Fitting a Minibinder to D-Lactate Dehydratase

A binder at this site on D-lactate dehydratase faced a double chemical problem. It had to cover a broad spread of nonpolar side chains while also satisfying backbone groups and charged residues, which are costly to bury without partners. The starting point was a 73-residue minibinder that met the target with two helices and a strand.

Target sequence: MFKEDKESVAFHKDQSALWKNTSKLSDFAGKAKDFAAIFYVGGHGPMFDLALDHESQAIIKEFWEAGKVVSAVCHGPIALANVKLSDGSYLVDSSPVTGFTNVEEDQVQLSKYMPALLEDVLKKNGGKFEKATEPWGEKIVVGKSGRLITGQNPNSAAGVGKAIVEAIKS

Starting binder sequence: SDEDRKRFLRALSERFKPTYLISPDADEEDMEEIAEYLEQLAEILGGRISVEFNDDGSIDVYDEDGNLLFTAN

The two are predicted to dock like this:
Amino acid sequence: MFKEDKESVAFHKDQSALWKNTSKLSDFAGKAKDFAAIFYVGGHGPMFDLALDHESQAIIKEFWEAGKVVSAVCHGPIALANVKLSDGSYLVDSSPVTGFTNVEEDQVQLSKYMPALLEDVLKKNGGKFEKATEPWGEKIVVGKSGRLITGQNPNSAAGVGKAIVEAIKS
Amino acid sequence: SDEDRKRFLRALSERFKPTYLISPDADEEDMEEIAEYLEQLAEILGGRISVEFNDDGSIDVYDEDGNLLFTAN
């Protein structure tokens, strides 16, 4: 189990536009109306803890069904991959999406240690996976209703951030 | 080694953590903070680093110029 350390808690005590702390995500259940977006920022941690985390999935469903932006970059899309909506469909089904690719995972030599490969999980659940022409290329995918925003790798983070802000202002 | 890769994976996963809740007031400058945080992740995953696995279980990660990027336990 991979958890964020306690130092990041102080980050969101002030009038911050951002909250960062996955171990306290449950404190925000029922509060989607107070925010414009949720953004799952990668690293490999989400592959082990958020993929099947029911509290995380419930909050993503709440954000989506309240009309909010749902977004992720790098490995963060694994948090979205298994989310089901109230009608029983997967959030990602039939939507353009991206995330850290199988080739990129092979290139960092960590494929063997993953409980599942992100690209495969997104495709399995109906996602229309898109990727940059070359590994590590920037790729931002704006999908379903203009509010499902994913980025392939860490080089895509700025582009995802920009897309989130644009979607919030729409 | 296999154990060293597992230690690196753990360190990487704990260092770069994943979830932001975003205010309606957020702007591109707020989002740039996240992007800057992830530029370090991109350098690490791009393989232009060196990693020192210490006997006390800690890991030191250096960029290609020898500057310490972070230490993890």

The structures and binding effects described here came from computer prediction, so they are plausible estimates rather than measurements. All replacements were made in the binder, and each round was compared with the current lead, initially the starting design.

Round 1 tested Asp2→Trp in the first helix. The aspartate formed a salt bridge with target Lys112 and a hydrogen bond with target Tyr113. The replacement was predicted to destabilize the complex and was dropped. The variant could not be placed reliably, but losing a charge suited to both partners was a likely cause.

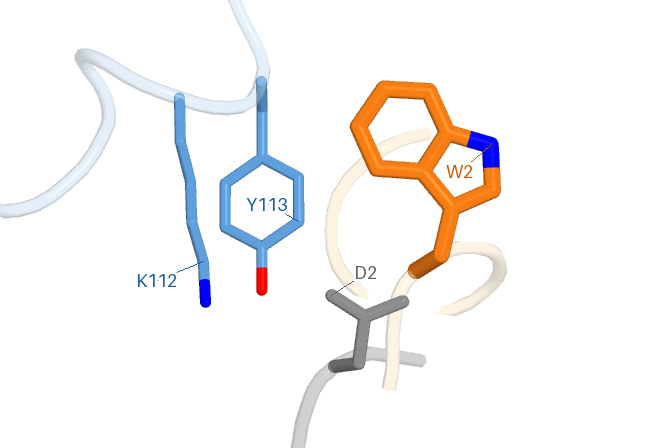
Asp2→Trp beside target Lys112 and Tyr113, with the old side chain in gray, the new one in orange and target residues in blue. Each close-up shows one of several predicted models, with close polar atoms joined by dashes; the description keeps to bonds found in a majority of the models.

Round 2 made Glu28→Ala in the second helix, where the glutamate touched target Lys162 and Val165 and lay near the like-charged Glu166. Predicted stability was essentially unchanged, and the lead stood. The binder moved, and alanine kept only the contact with Val165. Relief of repulsion may have offset the lost lysine contact.

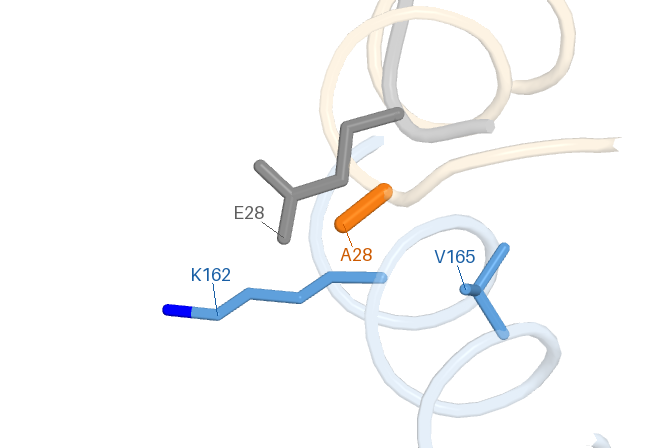
Glu28→Ala with target Lys162 and Val165.

Round 3 combined Ile34→Trp and Leu45→Met in the same helix. The isoleucine lay against target Leu18 and Phe39, and the leucine against target Phe100, Val108, Trp136 and Pro154. This variant was expected to be a weaker binder and was set aside. Its position on the target was uncertain; either the bulky indole or the flexible methionine could have upset the nonpolar fit.

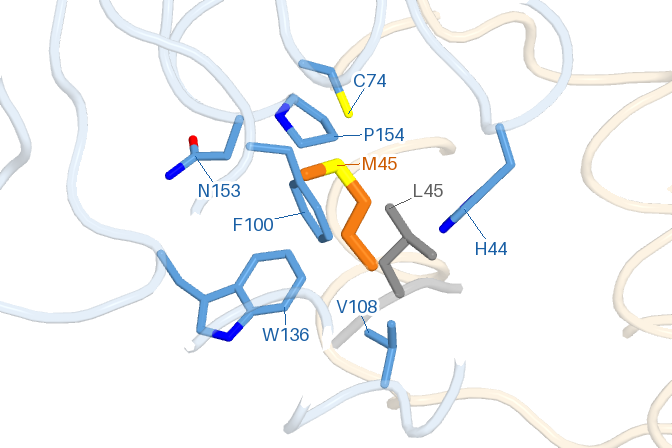
Leu45→Met, overlaid on the earlier design's pose, with target residues including Phe100, Val108, Trp136 and Pro154.

Round 4 paired Leu21→Ile with Glu28→His. The leucine, on the binder's first strand, made a backbone hydrogen bond to target Trp19 and nestled among Trp19, Phe28, Phe35, Ile38 and Phe63; the glutamate still adjoined target Lys162 and Val165. A large destabilization was predicted, and the pair was rejected. No dependable arrangement emerged. Since position 28 had tolerated alanine, isoleucine's branch near the backbone was the stronger suspect, although histidine could not be excluded.

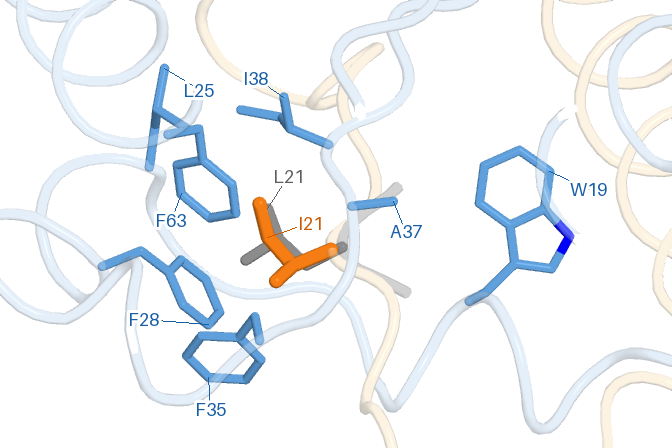
Leu21→Ile among target residues including Trp19, Phe28, Phe35, Ile38 and Phe63.

In round 5, Ser13→Met accompanied Tyr20→Leu. The serine hydrogen-bonded to the backbone of target Gly45, while the tyrosine touched target Lys20 and Val41 and paired its backbone with Phe39. Weaker binding was expected, so neither was kept. The modelled placement was unreliable, and the loss of either the small hydroxyl side chain or the broad aromatic ring might have been responsible.

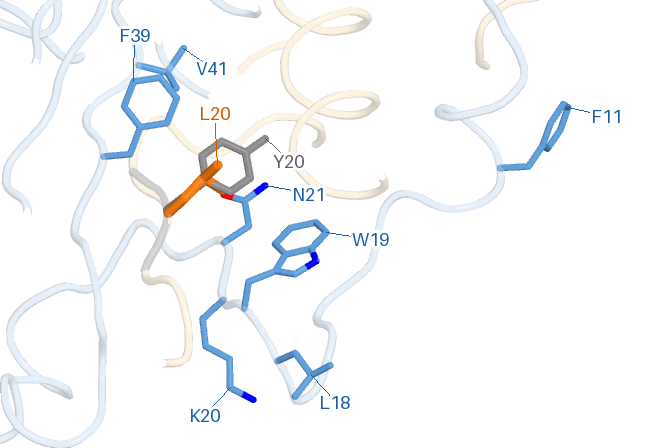
Tyr20→Leu with target residues including Lys20, Phe39 and Val41.

Round 6 introduced Lys6→Arg and Gly46→Gln. The lysine rested on target Tyr113, and the glycine, in the second helix, had no lasting target contact. Together they were predicted to stabilize the complex, and the variant became the current lead. Arginine stayed against Tyr113 and glutamine reached target Trp136, while a shift of the binder cost some strand contacts. Added aromatic coverage or glutamine's greater helix propensity may have helped, but neither replacement was tested alone.

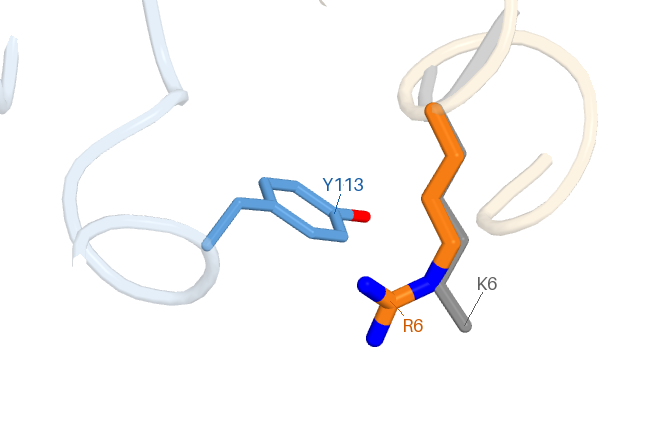
Lys6→Arg beside target Tyr113.

Round 7 tried Lys17→Ile with Phe70→Ala. In the current lead, the lysine formed a salt bridge with target Asp49, whereas the phenylalanine made no persistent target contact. The pair was predicted to destabilize the complex and was discarded. With no trustworthy structure to inspect, both the lost charge pair and a disturbed binder fold remained possible explanations.

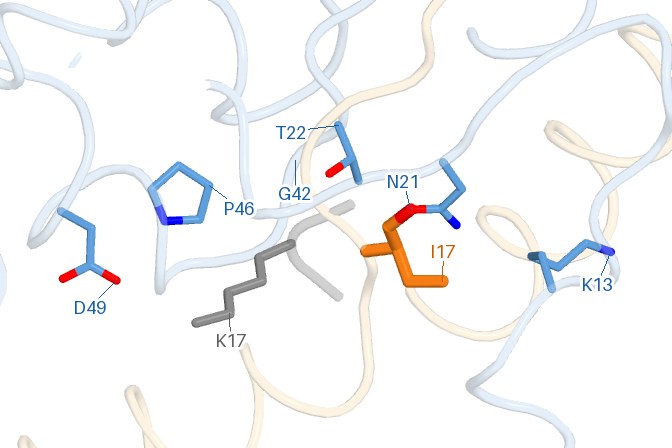
Lys17→Ile with target residues including Gly42, Pro46 and Asp49.

Round 8 joined Phe16→Asn to Leu69→Ser. The phenylalanine, in a loop, shared a backbone hydrogen bond with target Gly43; the leucine had no regular partner on the target. A weaker binder was expected, and the lead was retained. The binder repositioned, and neither new residue engaged the target consistently. Because asparagine can make the same backbone bond, the effect was probably indirect, perhaps through lost nonpolar support within the binder.

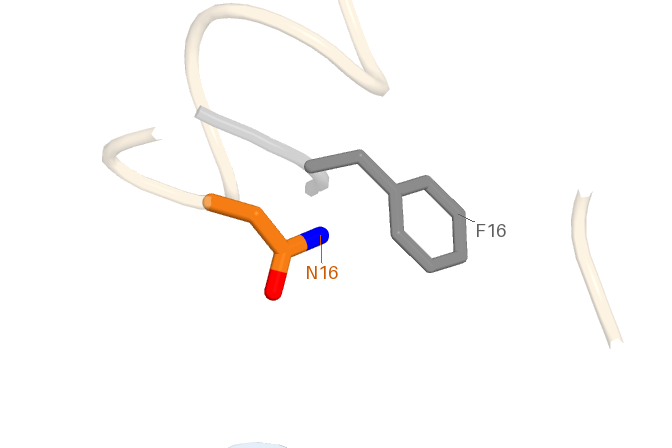
Phe16→Asn, with the old binder overlaid on the new pose and no target residue near enough to draw.

Round 9 examined Ser23→Ala at a loop position that only grazed target Phe35, Ala36 and Ile168. The expected binding strength hardly moved, and serine stayed. Alanine brushed the same residues, suggesting that the hydroxyl contributed little.

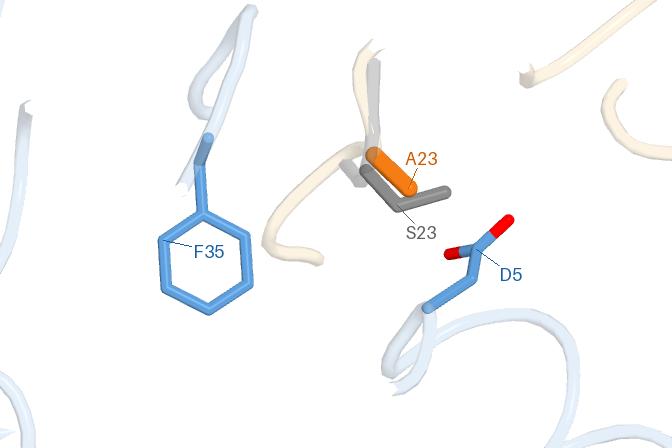
Ser23→Ala near target Asp5 and Phe35.

Round 10 brought together Lys17→Arg and Met31→Phe. The lysine paired with target Asp49, and the methionine, in the second helix, lay on target Phe39 and Gly161. The result was expected to be a stronger binder and took over as the current lead. In a shifted complex, arginine kept the salt bridge, touched target Gly45 and gained a backbone hydrogen bond to Gly42. Phenylalanine extended the methionine's contacts to target Ile164 and Val165. Each plausibly preserved useful chemistry while covering more surface, though their contributions could not be separated.

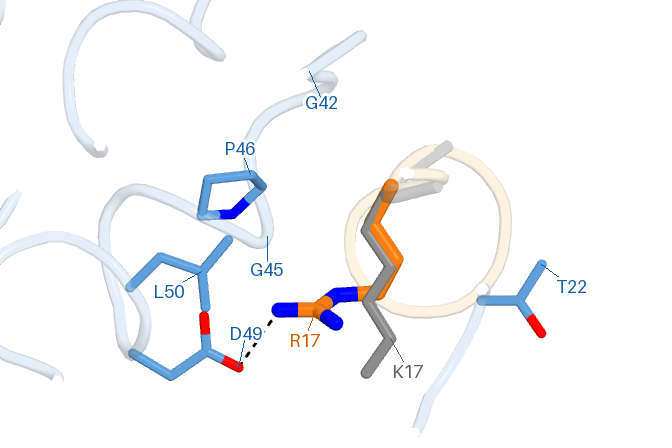
Lys17→Arg with target residues including Gly42, Gly45, Pro46 and Asp49.

Round 11 made the single replacement Pro18→Gly in the first strand. Proline touched target Lys20 and Val41 and formed a backbone hydrogen bond with Val41. The change was predicted to stabilize the complex and was carried forward. Glycine kept that bond, binder Phe16 regained its backbone bond to target Gly43, and binder Arg17 reached target Pro46 while losing its bond to Gly42. Removing the rigid ring probably let this segment settle more comfortably against the target.

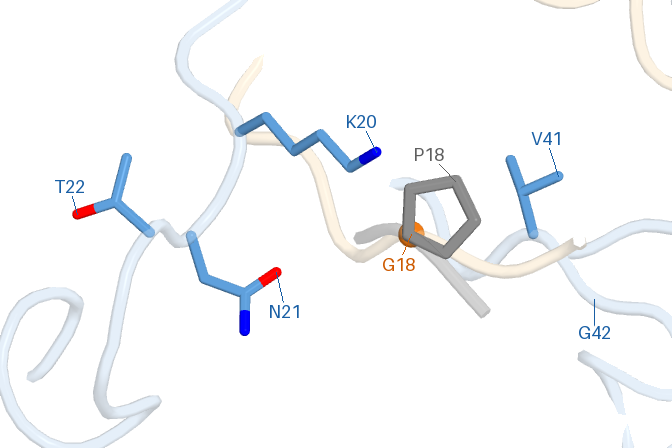
Pro18→Gly with target residues including Lys20, Val41 and Gly42.

Round 12 tested Ser13→Ile in the first helix, where serine now made only glancing contact with target His44, Gly45 and Phe48. Destabilization was predicted, and the replacement was not adopted. Isoleucine pressed more fully against those residues, but binder Arg5 traded its hydrogen bond to target Gln109 for one to the Val108 backbone. Extra bulk may have nudged the helix, which would also fit the earlier methionine variant.

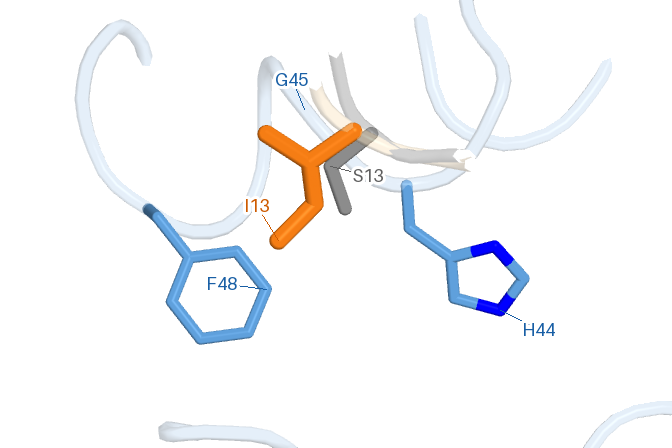
Ser13→Ile with target His44, Gly45 and Phe48.

Round 13 coupled Leu41→Tyr with Ser50→Thr. The leucine touched target Pro154, and the serine had no stable target contact. The pair was predicted to leave stability about the same, so the lead remained. Tyrosine instead met target Gly43 and hydrogen-bonded to His44, while threonine stayed uninvolved and binder Leu38 lost touch with target Ala157. These gains and losses apparently balanced.

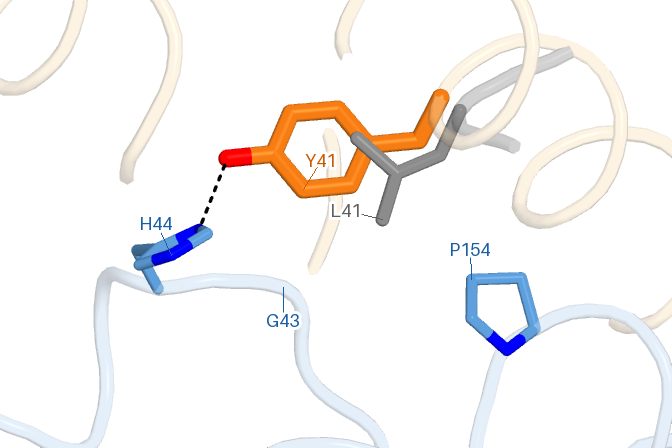
Leu41→Tyr with target Gly43, His44 and Pro154.

Round 14 combined Gly18→Ala and Ile34→Lys. The glycine was backbone-bonded to target Val41, and the isoleucine now rested on target Phe39 and Val41. The variant was expected to bind more weakly and was abandoned. Alanine preserved the backbone bond, but lysine left the nonpolar patch and merely skimmed target Leu18. That lost coverage offered a likely explanation, although the added methyl at position 18 might also have mattered.

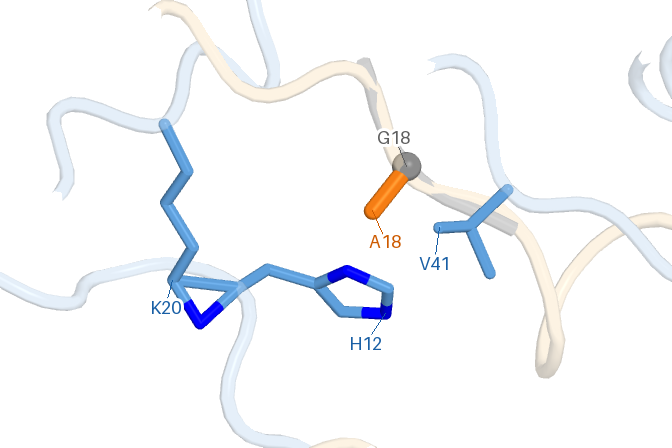
Gly18→Ala with target His12, Lys20 and Val41.

Round 15 tried Phe31→Met with Gly47→Asn. The phenylalanine spanned target Leu18, Phe39, Gly161, Ile164 and Val165, while the loop glycine had no enduring target contact. The pair was predicted to destabilize the complex, leaving the lead in place. Methionine retained only Phe39 and Gly161, and asparagine found no steady partner. This supported a role for the aromatic ring without proving it, since the loop had changed too.

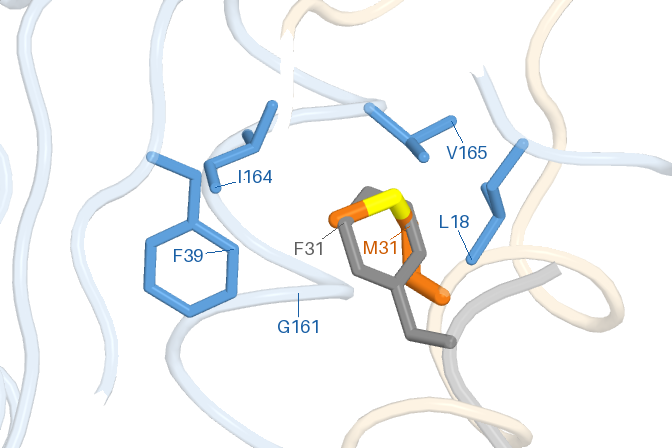
Phe31→Met with target Leu18, Phe39, Gly161, Ile164 and Val165.

The best design was therefore the round 11 lead, carrying Lys6→Arg, Lys17→Arg, Pro18→Gly, Met31→Phe and Gly46→Gln. It had a confidently modelled interface and was expected to be a much stronger binder than the starting design.

Final binder sequence: SDEDRRRFLRALSERFRGTYLISPDADEEDFEEIAEYLEQLAEILQGRISVEFNDDGSIDVYDEDGNLLFTAN

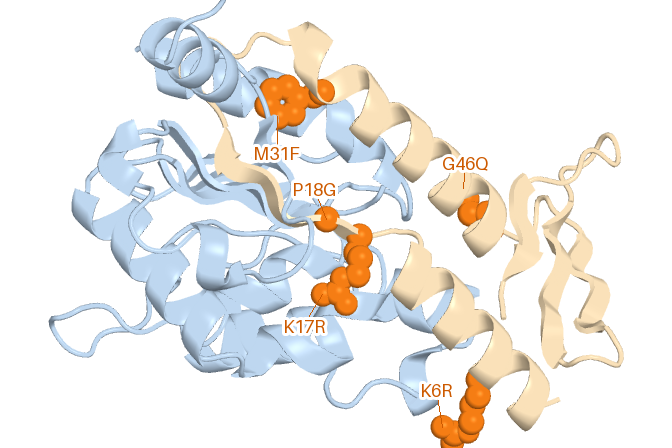
The whole final complex, with the target in pale blue, the binder in pale orange and side chains that differ from the start as orange spheres.

The predictions favored a binder whose residues 16 to 23 paired with the target backbone, with glycine at 18 and Leu21 seated among the target's aromatic rings. They favored an acid at 2 for target Lys112 and a base at 17 for target Asp49. Nonpolar coverage came from binder Leu9 near target Phe48 and Tyr113, Phe31 and Ile34 over target Phe39, and Leu45 beside target Trp136. Arg6 and Gln46, favored as a pair, lay against target Tyr113 and Trp136, respectively.

Positions 23, 28 and 41 appeared tolerant of at least some change. The predictions argued against bulk at 13 and against tryptophan at 2. Evidence from paired replacements also cautioned against isoleucine at 17 or 21, tryptophan or lysine at 34, and giving up the aromatic rings at 16, 20 and 31.